Researcher: The target is a 2Fe-2S iron-sulfur cluster binding domain-containing protein from Cyanophyceae: MKTYQIELLNRSQQVITVAEDQFILDGAEAVGLRLPVGCRYGACVTCAARLIVGEVAQPQAVALKPAQVALGYVLLCVAYPRADCQFEVGLESQKDLYVNPFKGSAGHLSSRIGASDGDSK

The starting binder is a nanobody, numbered sequentially along its chain: QVQLQESGGGLVQAGGSLRLSCAASGNTSGIYPRGWYRQAPGKEREFVAAIWRSGDTIYADSVKGRFTISRDNAKNTVYLQMNSLKPEDTAVYYCASSYGRYWGQGTQVTVSS

Computed backbone of the complex, before any changes:
Amino acid sequence: MKTYQIELLNRSQQVITVAEDQFILDGAEAVGLRLPVGCRYGACVTCAARLIVGEVAQPQAVALKPAQVALGYVLLCVAYPRADCQFEVGLESQKDLYVNPFKGSAGHLSSRIGASDGDSK
Amino acid sequence: QVQLQESGGGLVQAGGSLRLSCAASGNTSGIYPRGWYRQAPGKEREFVAAIWRSGDTIYADSVKGRFTISRDNAKNTVYLQMNSLKPEDTAVYYCASSYGRYWGQGTQVTVSS
């Protein structure tokens, strides 16, 4: 059974261990973390978080569009880890979920996803 | 830091094919996913395709079946094979890495009828 280290960057950089066949949200709840949750089956975005580093499998995440997945949105309630991950979690991680980050400015992201060159996120 | 350099853009007739390349240099650990976006004049930049370290891929609906993302890990390079090109594919194509953290300068693709 392979396990991965999941770091929650905006929760005091807490690290939890999550198995490859375990949903990340279930792993977080097992250690007492309280994160946003709704349907638990991938049809809503209440459990969404932002993946900064790493990879997941979330085939049940039907509420996410391909562009959102490519920008790192993950539905924690239906996501399995596939690498060690760093996430921003909670409602604050969802603020750009429905906003096109490129709207209104060619080549410019509204908030730079994850970082600028050498700066903190 | 990661530097991304696109190449392979140009002028092509409708129905034609073109292959874009994006070479990565610098600290190439953790550069996945790698992907392509495009921006036509007067339009918002839009997602085209992405590939993860696992080899899994995802495509925008507008390019499925016509475009293929691939890679050569030995060269730290990803490719976008664009077939059955249409005038509406005309855009500047940008490569990106690490969930949009790093971007290239862009390469122009122009599809004439």

Where do they meet?

Modeller: All structures and binding outcomes here are computed predictions, with no assay behind them. The nanobody's CDR2, CDR3 and framework F47 meet the target's L51–E55 stretch and the helix around A70. Framework Y37 and R45 rest against target F102.

Researcher: Take G100→I + Y102→S in CDR3, where neither original residue holds a steady target contact. Is that candidate stronger or weaker?

Modeller: Much weaker, the prediction suggests, with no reliable pose. Lost contacts don't explain it. The loop's shape may be disturbed, by either substitution or both.

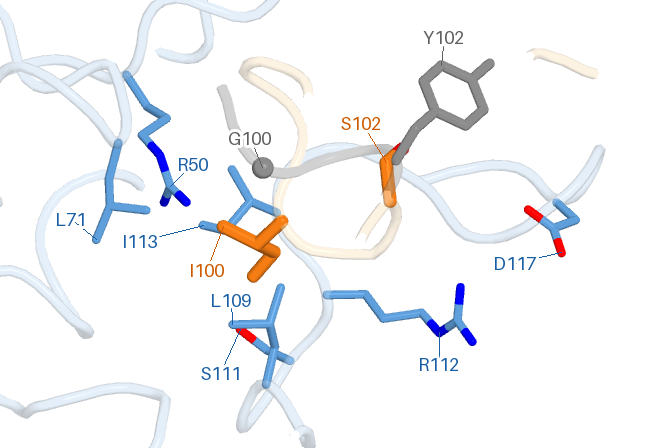
G100→I + Y102→S overlaid on the earlier pose near target L71, I113 and D117, with old side chains gray, new ones orange and target residues blue. These views use one predicted model apiece and draw its polar contacts as dashes; the text follows the consensus of the predictions, so the two can differ.

Researcher: Binder S54 in CDR2 hydrogen-bonds to target E55. Binder Y99 in CDR3 lies against target L51, I52, L71 and G72 and hydrogen-bonds to the G54 backbone. With S54→T + Y99→H, is binding tighter, looser or the same?

Modeller: Far looser as modelled, and the placement is uncertain. Threonine keeps a hydroxyl, so I suspect the smaller, more polar histidine among those leucines, but the pair doesn't separate them.

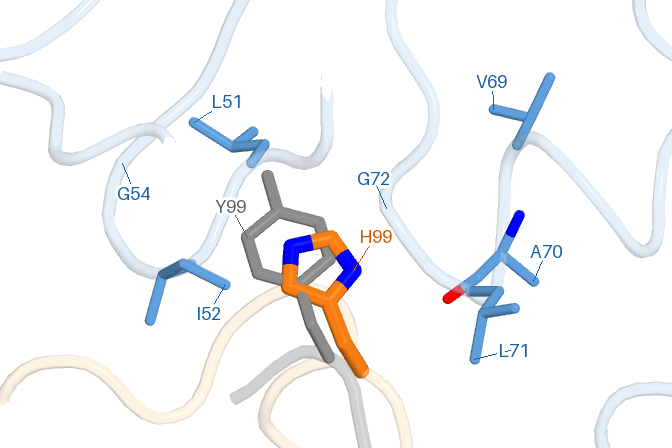
Y99→H with target L51, I52, G54 and L71.

Researcher: In CDR2, W52 covers target E55, V69 and A70, while R53 only grazes E55. Is W52→Y + R53→N a gain or a loss?

Modeller: A predicted loss. The pose shifts and binder E44 gains packing on target N100, but Y52 keeps only E55, which N53 still just grazes. Tryptophan's broader ring may be needed to reach the helix.

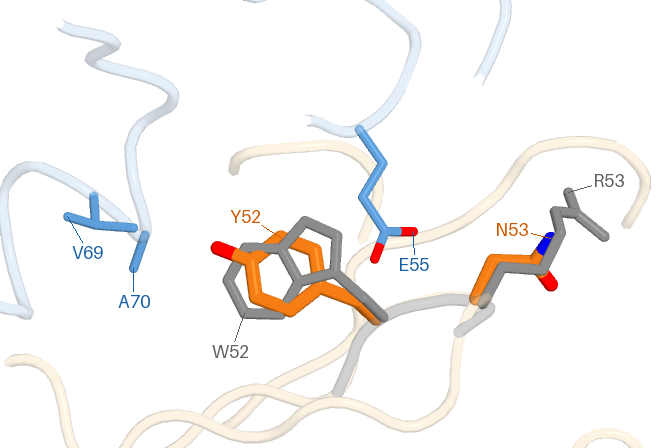
W52→Y + R53→N with target E55, V69 and A70.

Researcher: Is Y99→Q alone expected to increase affinity? It replaces the ring against target L51 and L71.

Modeller: No, a large decrease is expected, and no dependable pose emerges. Glutamine can hydrogen-bond, but probably cannot replace a flat ring on a nonpolar patch.

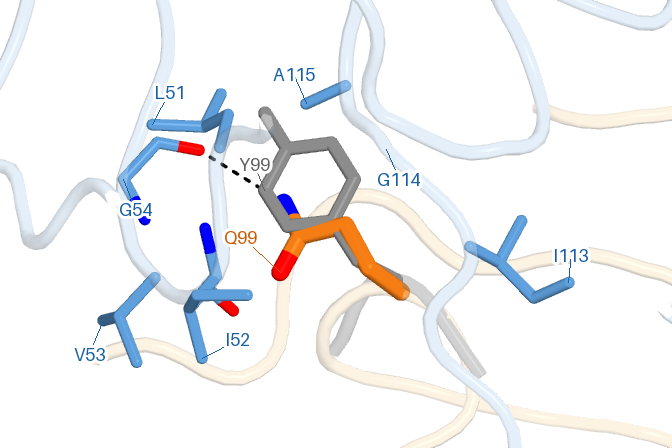
Y99→Q with target L51, I52 and G54.

Researcher: Would R53→S be a gain or a loss, given the arginine's marginal contact with target E55?

Modeller: Neither, by prediction. Binder S53 hydrogen-bonds to E55 through side chain and backbone, while binder S54 loses its bond. Binder D56 is no longer close to E55, and Y99 leaves target I52. These changes may cancel, and the working design remains the starting one.

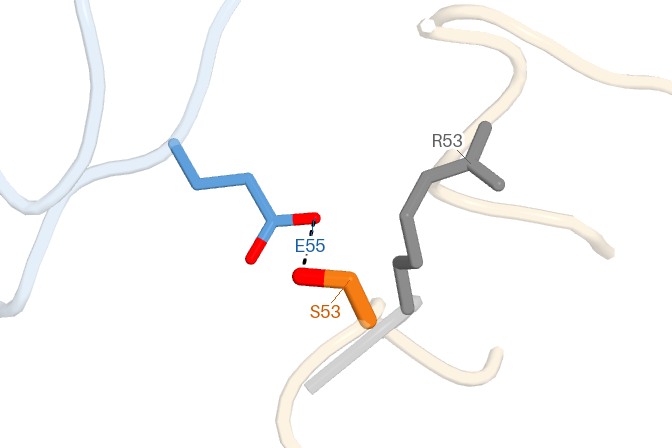
R53→S with target E55.

Researcher: G30 in CDR1 has no lasting target contact, and I58 in CDR2 sits on target P66 and V69. Is G30→N + I58→A stronger or weaker?

Modeller: Weaker, it seems from the model. N30 finds no steady partner and A58 hardly reaches P66. In the shifted pose, binder R53 forms a salt bridge with target E55, while W52 and S54 lose hold of it. Reduced nonpolar cover on the helix is a plausible cause.

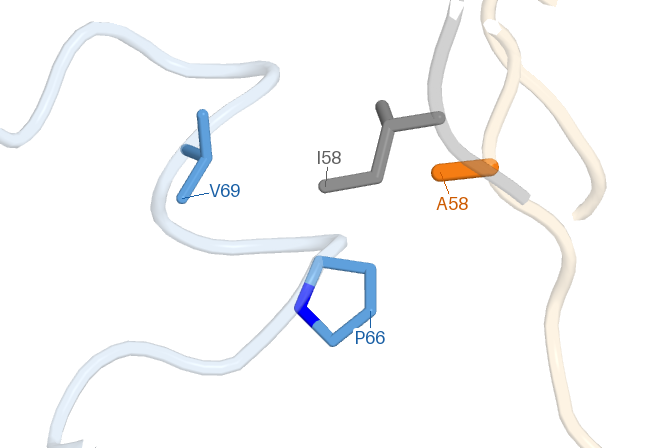
I58→A with target P66 and V69.

Researcher: What is the verdict on S54→Y + G100→I? The serine bonds to target E55, and the glycine has no steady partner.

Modeller: Looser predicted binding. The pose moves and binder I100 packs against target L71, F102 and I113, with a salt bridge from binder R53 to E55. But binder Y54 only skims E55, and Y99 loses target I52. The added contacts apparently don't repay the disruption.

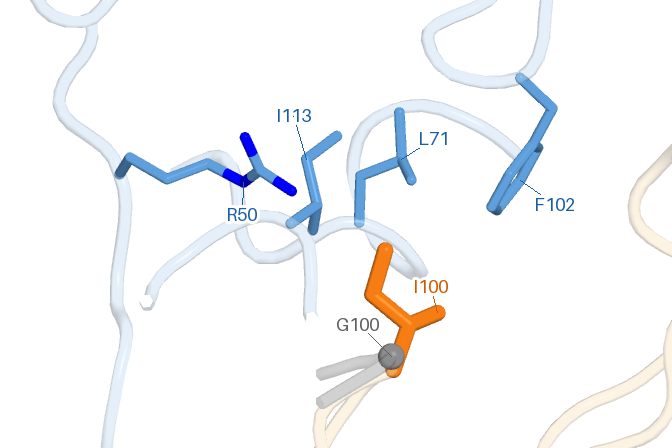
G100→I with target L71, F102 and I113.

Researcher: Is Y99→N a gain or a loss, replacing the tyrosine that spans target L51, L71 and the G54 backbone?

Modeller: A large computed loss, with no trustworthy placement. Asparagine is shorter than glutamine and probably covers those leucines no better.

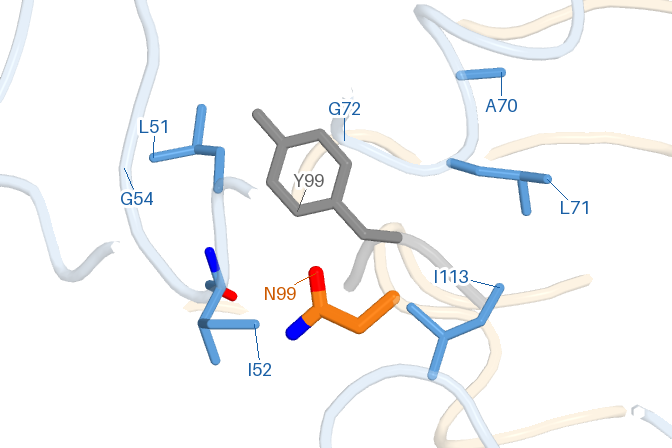
Y99→N overlaid on the earlier pose with target L51, G54 and L71.

Researcher: In CDR2, D56 sits near the like-charged target E55, and I58 rests on target P66 and V69. Should D56→Q + I58→M increase affinity?

Modeller: Yes, an increase is expected, and this becomes the working design. The pose adjusts, binder Q56 lightly touches E55, and M58 adds target A70 to P66 and V69. Relieving repulsion and extending a flexible nonpolar chain could both help, though their shares are unknown.

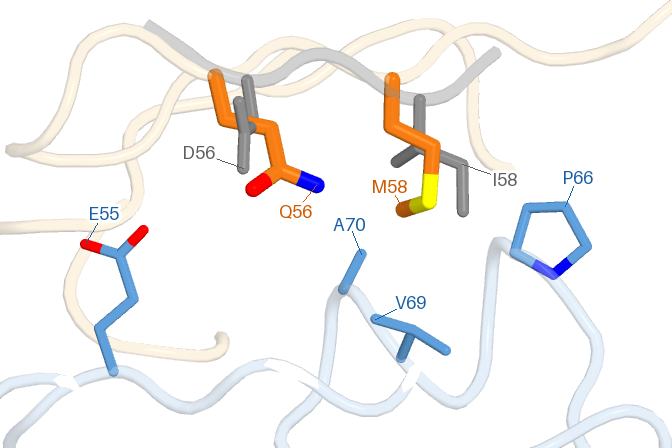
D56→Q + I58→M with target E55, P66, V69 and A70.

Researcher: Would R53→K + M58→E be a gain or a loss? The arginine brushes target E55, and the methionine covers P66, V69 and A70.

Modeller: A heavy predicted loss, without a credible pose. Lysine preserves the charge, so the likelier cause is glutamate's charge on a nonpolar helix face.

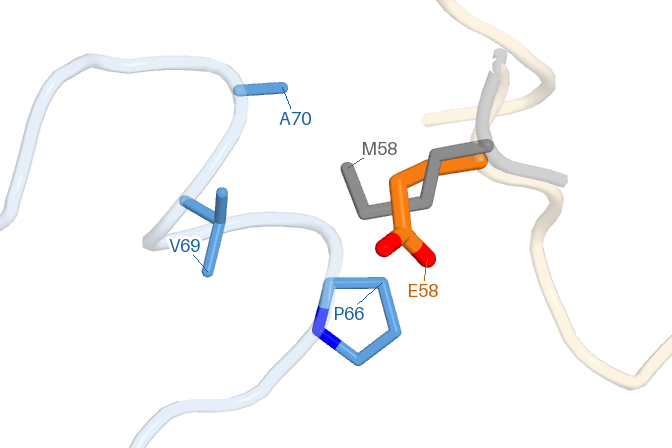
M58→E with target P66, V69 and A70.

Researcher: P33 in CDR1 scarcely meets target A70. Is P33→F stronger or weaker?

Modeller: Much stronger in the prediction, so it joins the working design. F33 packs on A70, which binder W52 gives up. The pose shifts, and neighbouring binder Y32 settles on target V53, G54 and E55. The ring probably fills space by the helix, and removing proline may let the loop reposition Y32.

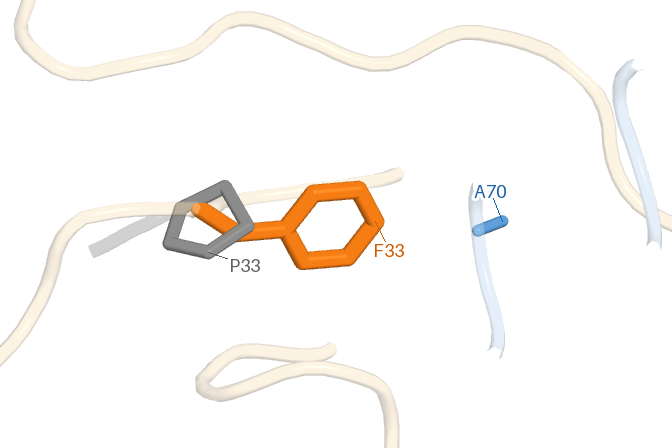
P33→F with target A70.

Researcher: Binder Y99 now contacts target L51, L71 and G72, still bonding to the G54 backbone. Is Y99→N tighter, looser or the same in this setting?

Modeller: Far looser as computed, with no settled pose. The added CDR1 contacts apparently cannot stand in for the tyrosine.

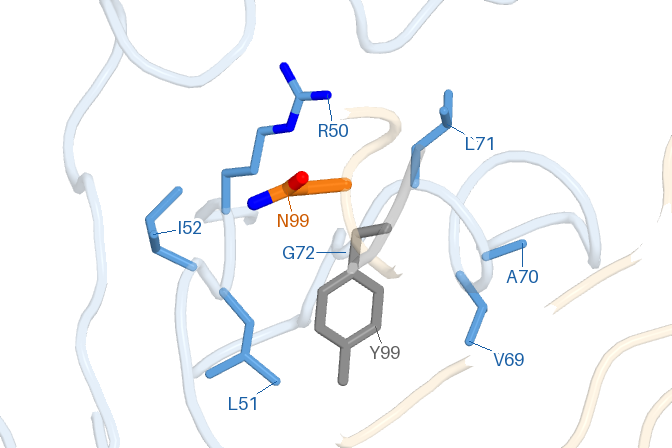
Y99→N with target L51, L71 and G72.

Researcher: Binder Y32 lies over target V53, G54, E55 and A83, and Y99 has its leucine contacts and backbone bond. Is Y32→R + Y99→F a gain or a loss?

Modeller: A large modelled loss. R32 forms a salt bridge with E55 but leaves V53. F99 keeps the packing and adds target A70, yet lacks the hydroxyl to bond with G54. Binder Q56 also loses a hydrogen bond to E55, and W52 trades target V69 for L51. The hydroxyl may matter, but R32 could share the blame.

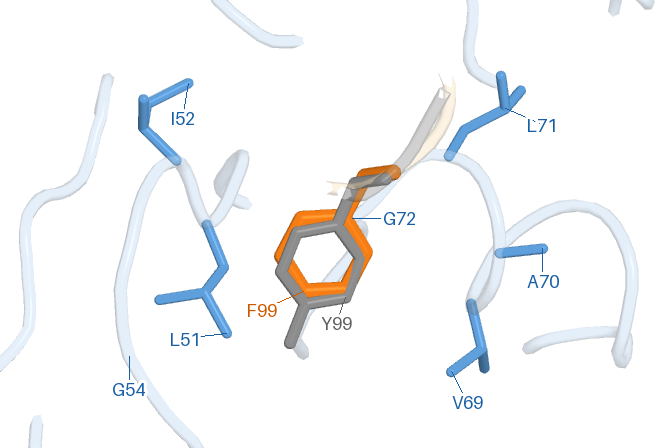
Y99→F with target L51, G54, A70 and L71.

Researcher: Is Y32→F + Y99→N expected to raise affinity? It changes the tyrosines over target V53 and L71, respectively.

Modeller: No, a steep drop is expected, and the placement is unreliable. Y99→N does that alone, so this says little about F32.

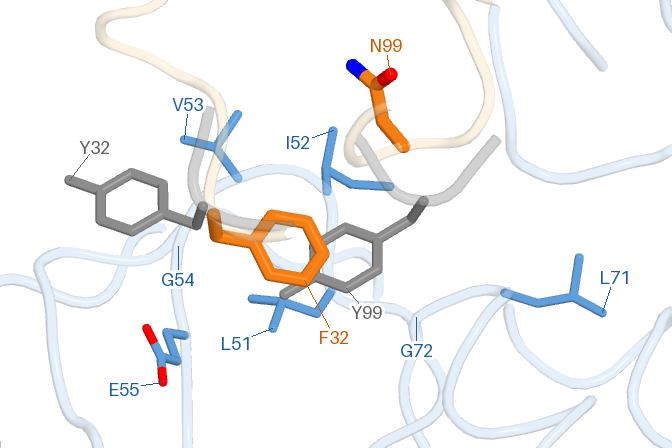
Y32→F + Y99→N overlaid on the earlier pose with target L51, V53, E55 and L71.

Researcher: Would Y32→K + R53→K be a gain or a loss? The tyrosine covers target V53 through E55 and A83, while the arginine just skirts E55.

Modeller: A loss, by prediction. Binder K53 remains marginal, and K32 keeps G54, E55 and A83 but misses target V53, as arginine does. A ring seems to suit that surface better than a positive chain.

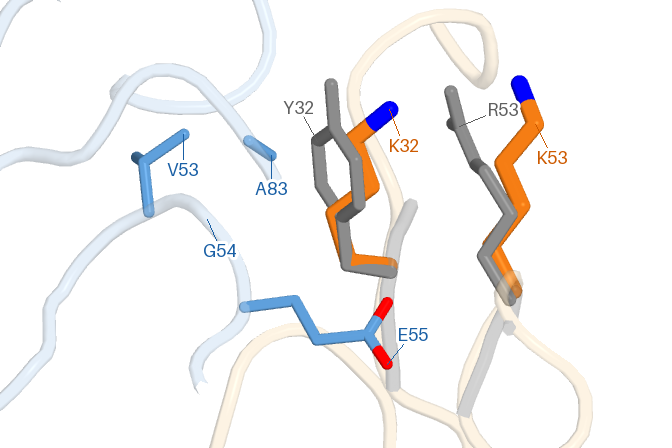
Y32→K + R53→K with target V53, G54, E55 and A83.

Researcher: Is Y99→S stronger or weaker, with a small hydroxyl side chain replacing the ring on target L51 and L71?

Modeller: Predicted to be much weaker, with no convincing pose. Serine is presumably too short to cover the leucines or put its hydroxyl where tyrosine's sits.

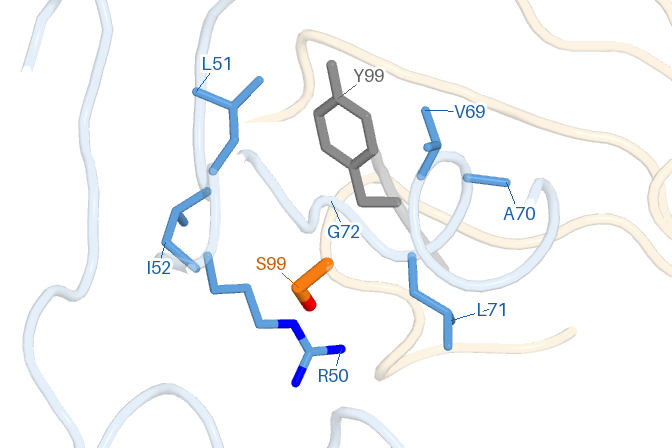
Y99→S with target L51, L71 and G72.

Researcher: What is the verdict on F33→P + Y99→V? F33 rests on target A70, and Y99 on L51, L71 and G72.

Modeller: Far looser in the model, and the pose is undetermined. Restoring proline undoes a favourable substitution, so valine's own effect is unclear, though it offers neither ring nor hydroxyl.

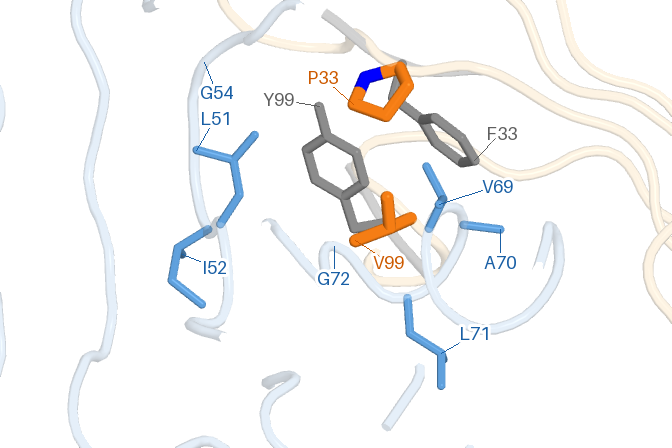
F33→P + Y99→V overlaid on the earlier pose with target L51, A70 and L71.

Researcher: Binder F33 meets target A70, and Q56 now hydrogen-bonds to target E55 and the V56 backbone. Is F33→I + Q56→D a gain or a loss?

Modeller: A predicted loss. I33 still packs on A70, but the pose shifts and binder Y32 loses E55. D56 gives up both hydrogen bonds and puts a negative charge back beside E55. Either substitution could contribute.

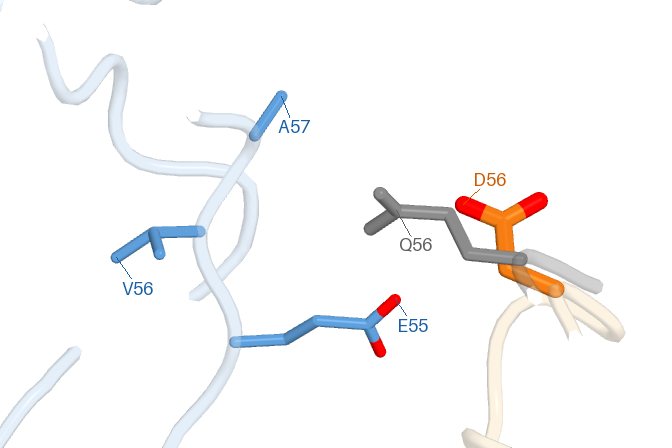
Q56→D with target E55, V56 and A57.

Researcher: Which design is best overall?

Modeller: The one carrying P33→F + D56→Q + I58→M, with a confidently modelled interface and far better predicted binding than the start: QVQLQESGGGLVQAGGSLRLSCAASGNTSGIYFRGWYRQAPGKEREFVAAIWRSGQTMYADSVKGRFTISRDNAKNTVYLQMNSLKPEDTAVYYCASSYGRYWGQGTQVTVSS

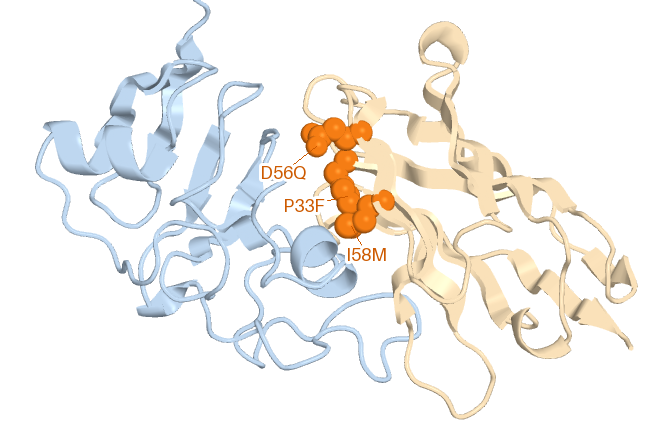
The final complex, target pale blue and binder pale orange, with side chains that differ from the start as orange spheres.

Researcher: What does this target want from a binder?

Modeller: The predictions favour tyrosine at binder position 99, its ring against target L51 and L71 and its hydroxyl at the G54 backbone. Every candidate replacing it fares far worse. They favour bulky nonpolar cover on target P66, V69 and A70, supplied by binder F33, F47, W52 and M58, with binder Y32 across target V53 to E55.

Around target E55, they favour neutral hydrogen-bonding side chains such as binder S54 and Q56, while binder position 53 tolerates serine. The framework completes the modelled interface, with Y37, R45 and W103 on target F102 and E44 forming a salt bridge with target K103.

With the caution that these come from paired substitutions, the predictions argue against an acid at binder 56 or 58, a smaller side chain at 52 or 58, a bulky one at 54, and a positive charge at 32, even when it pairs with E55.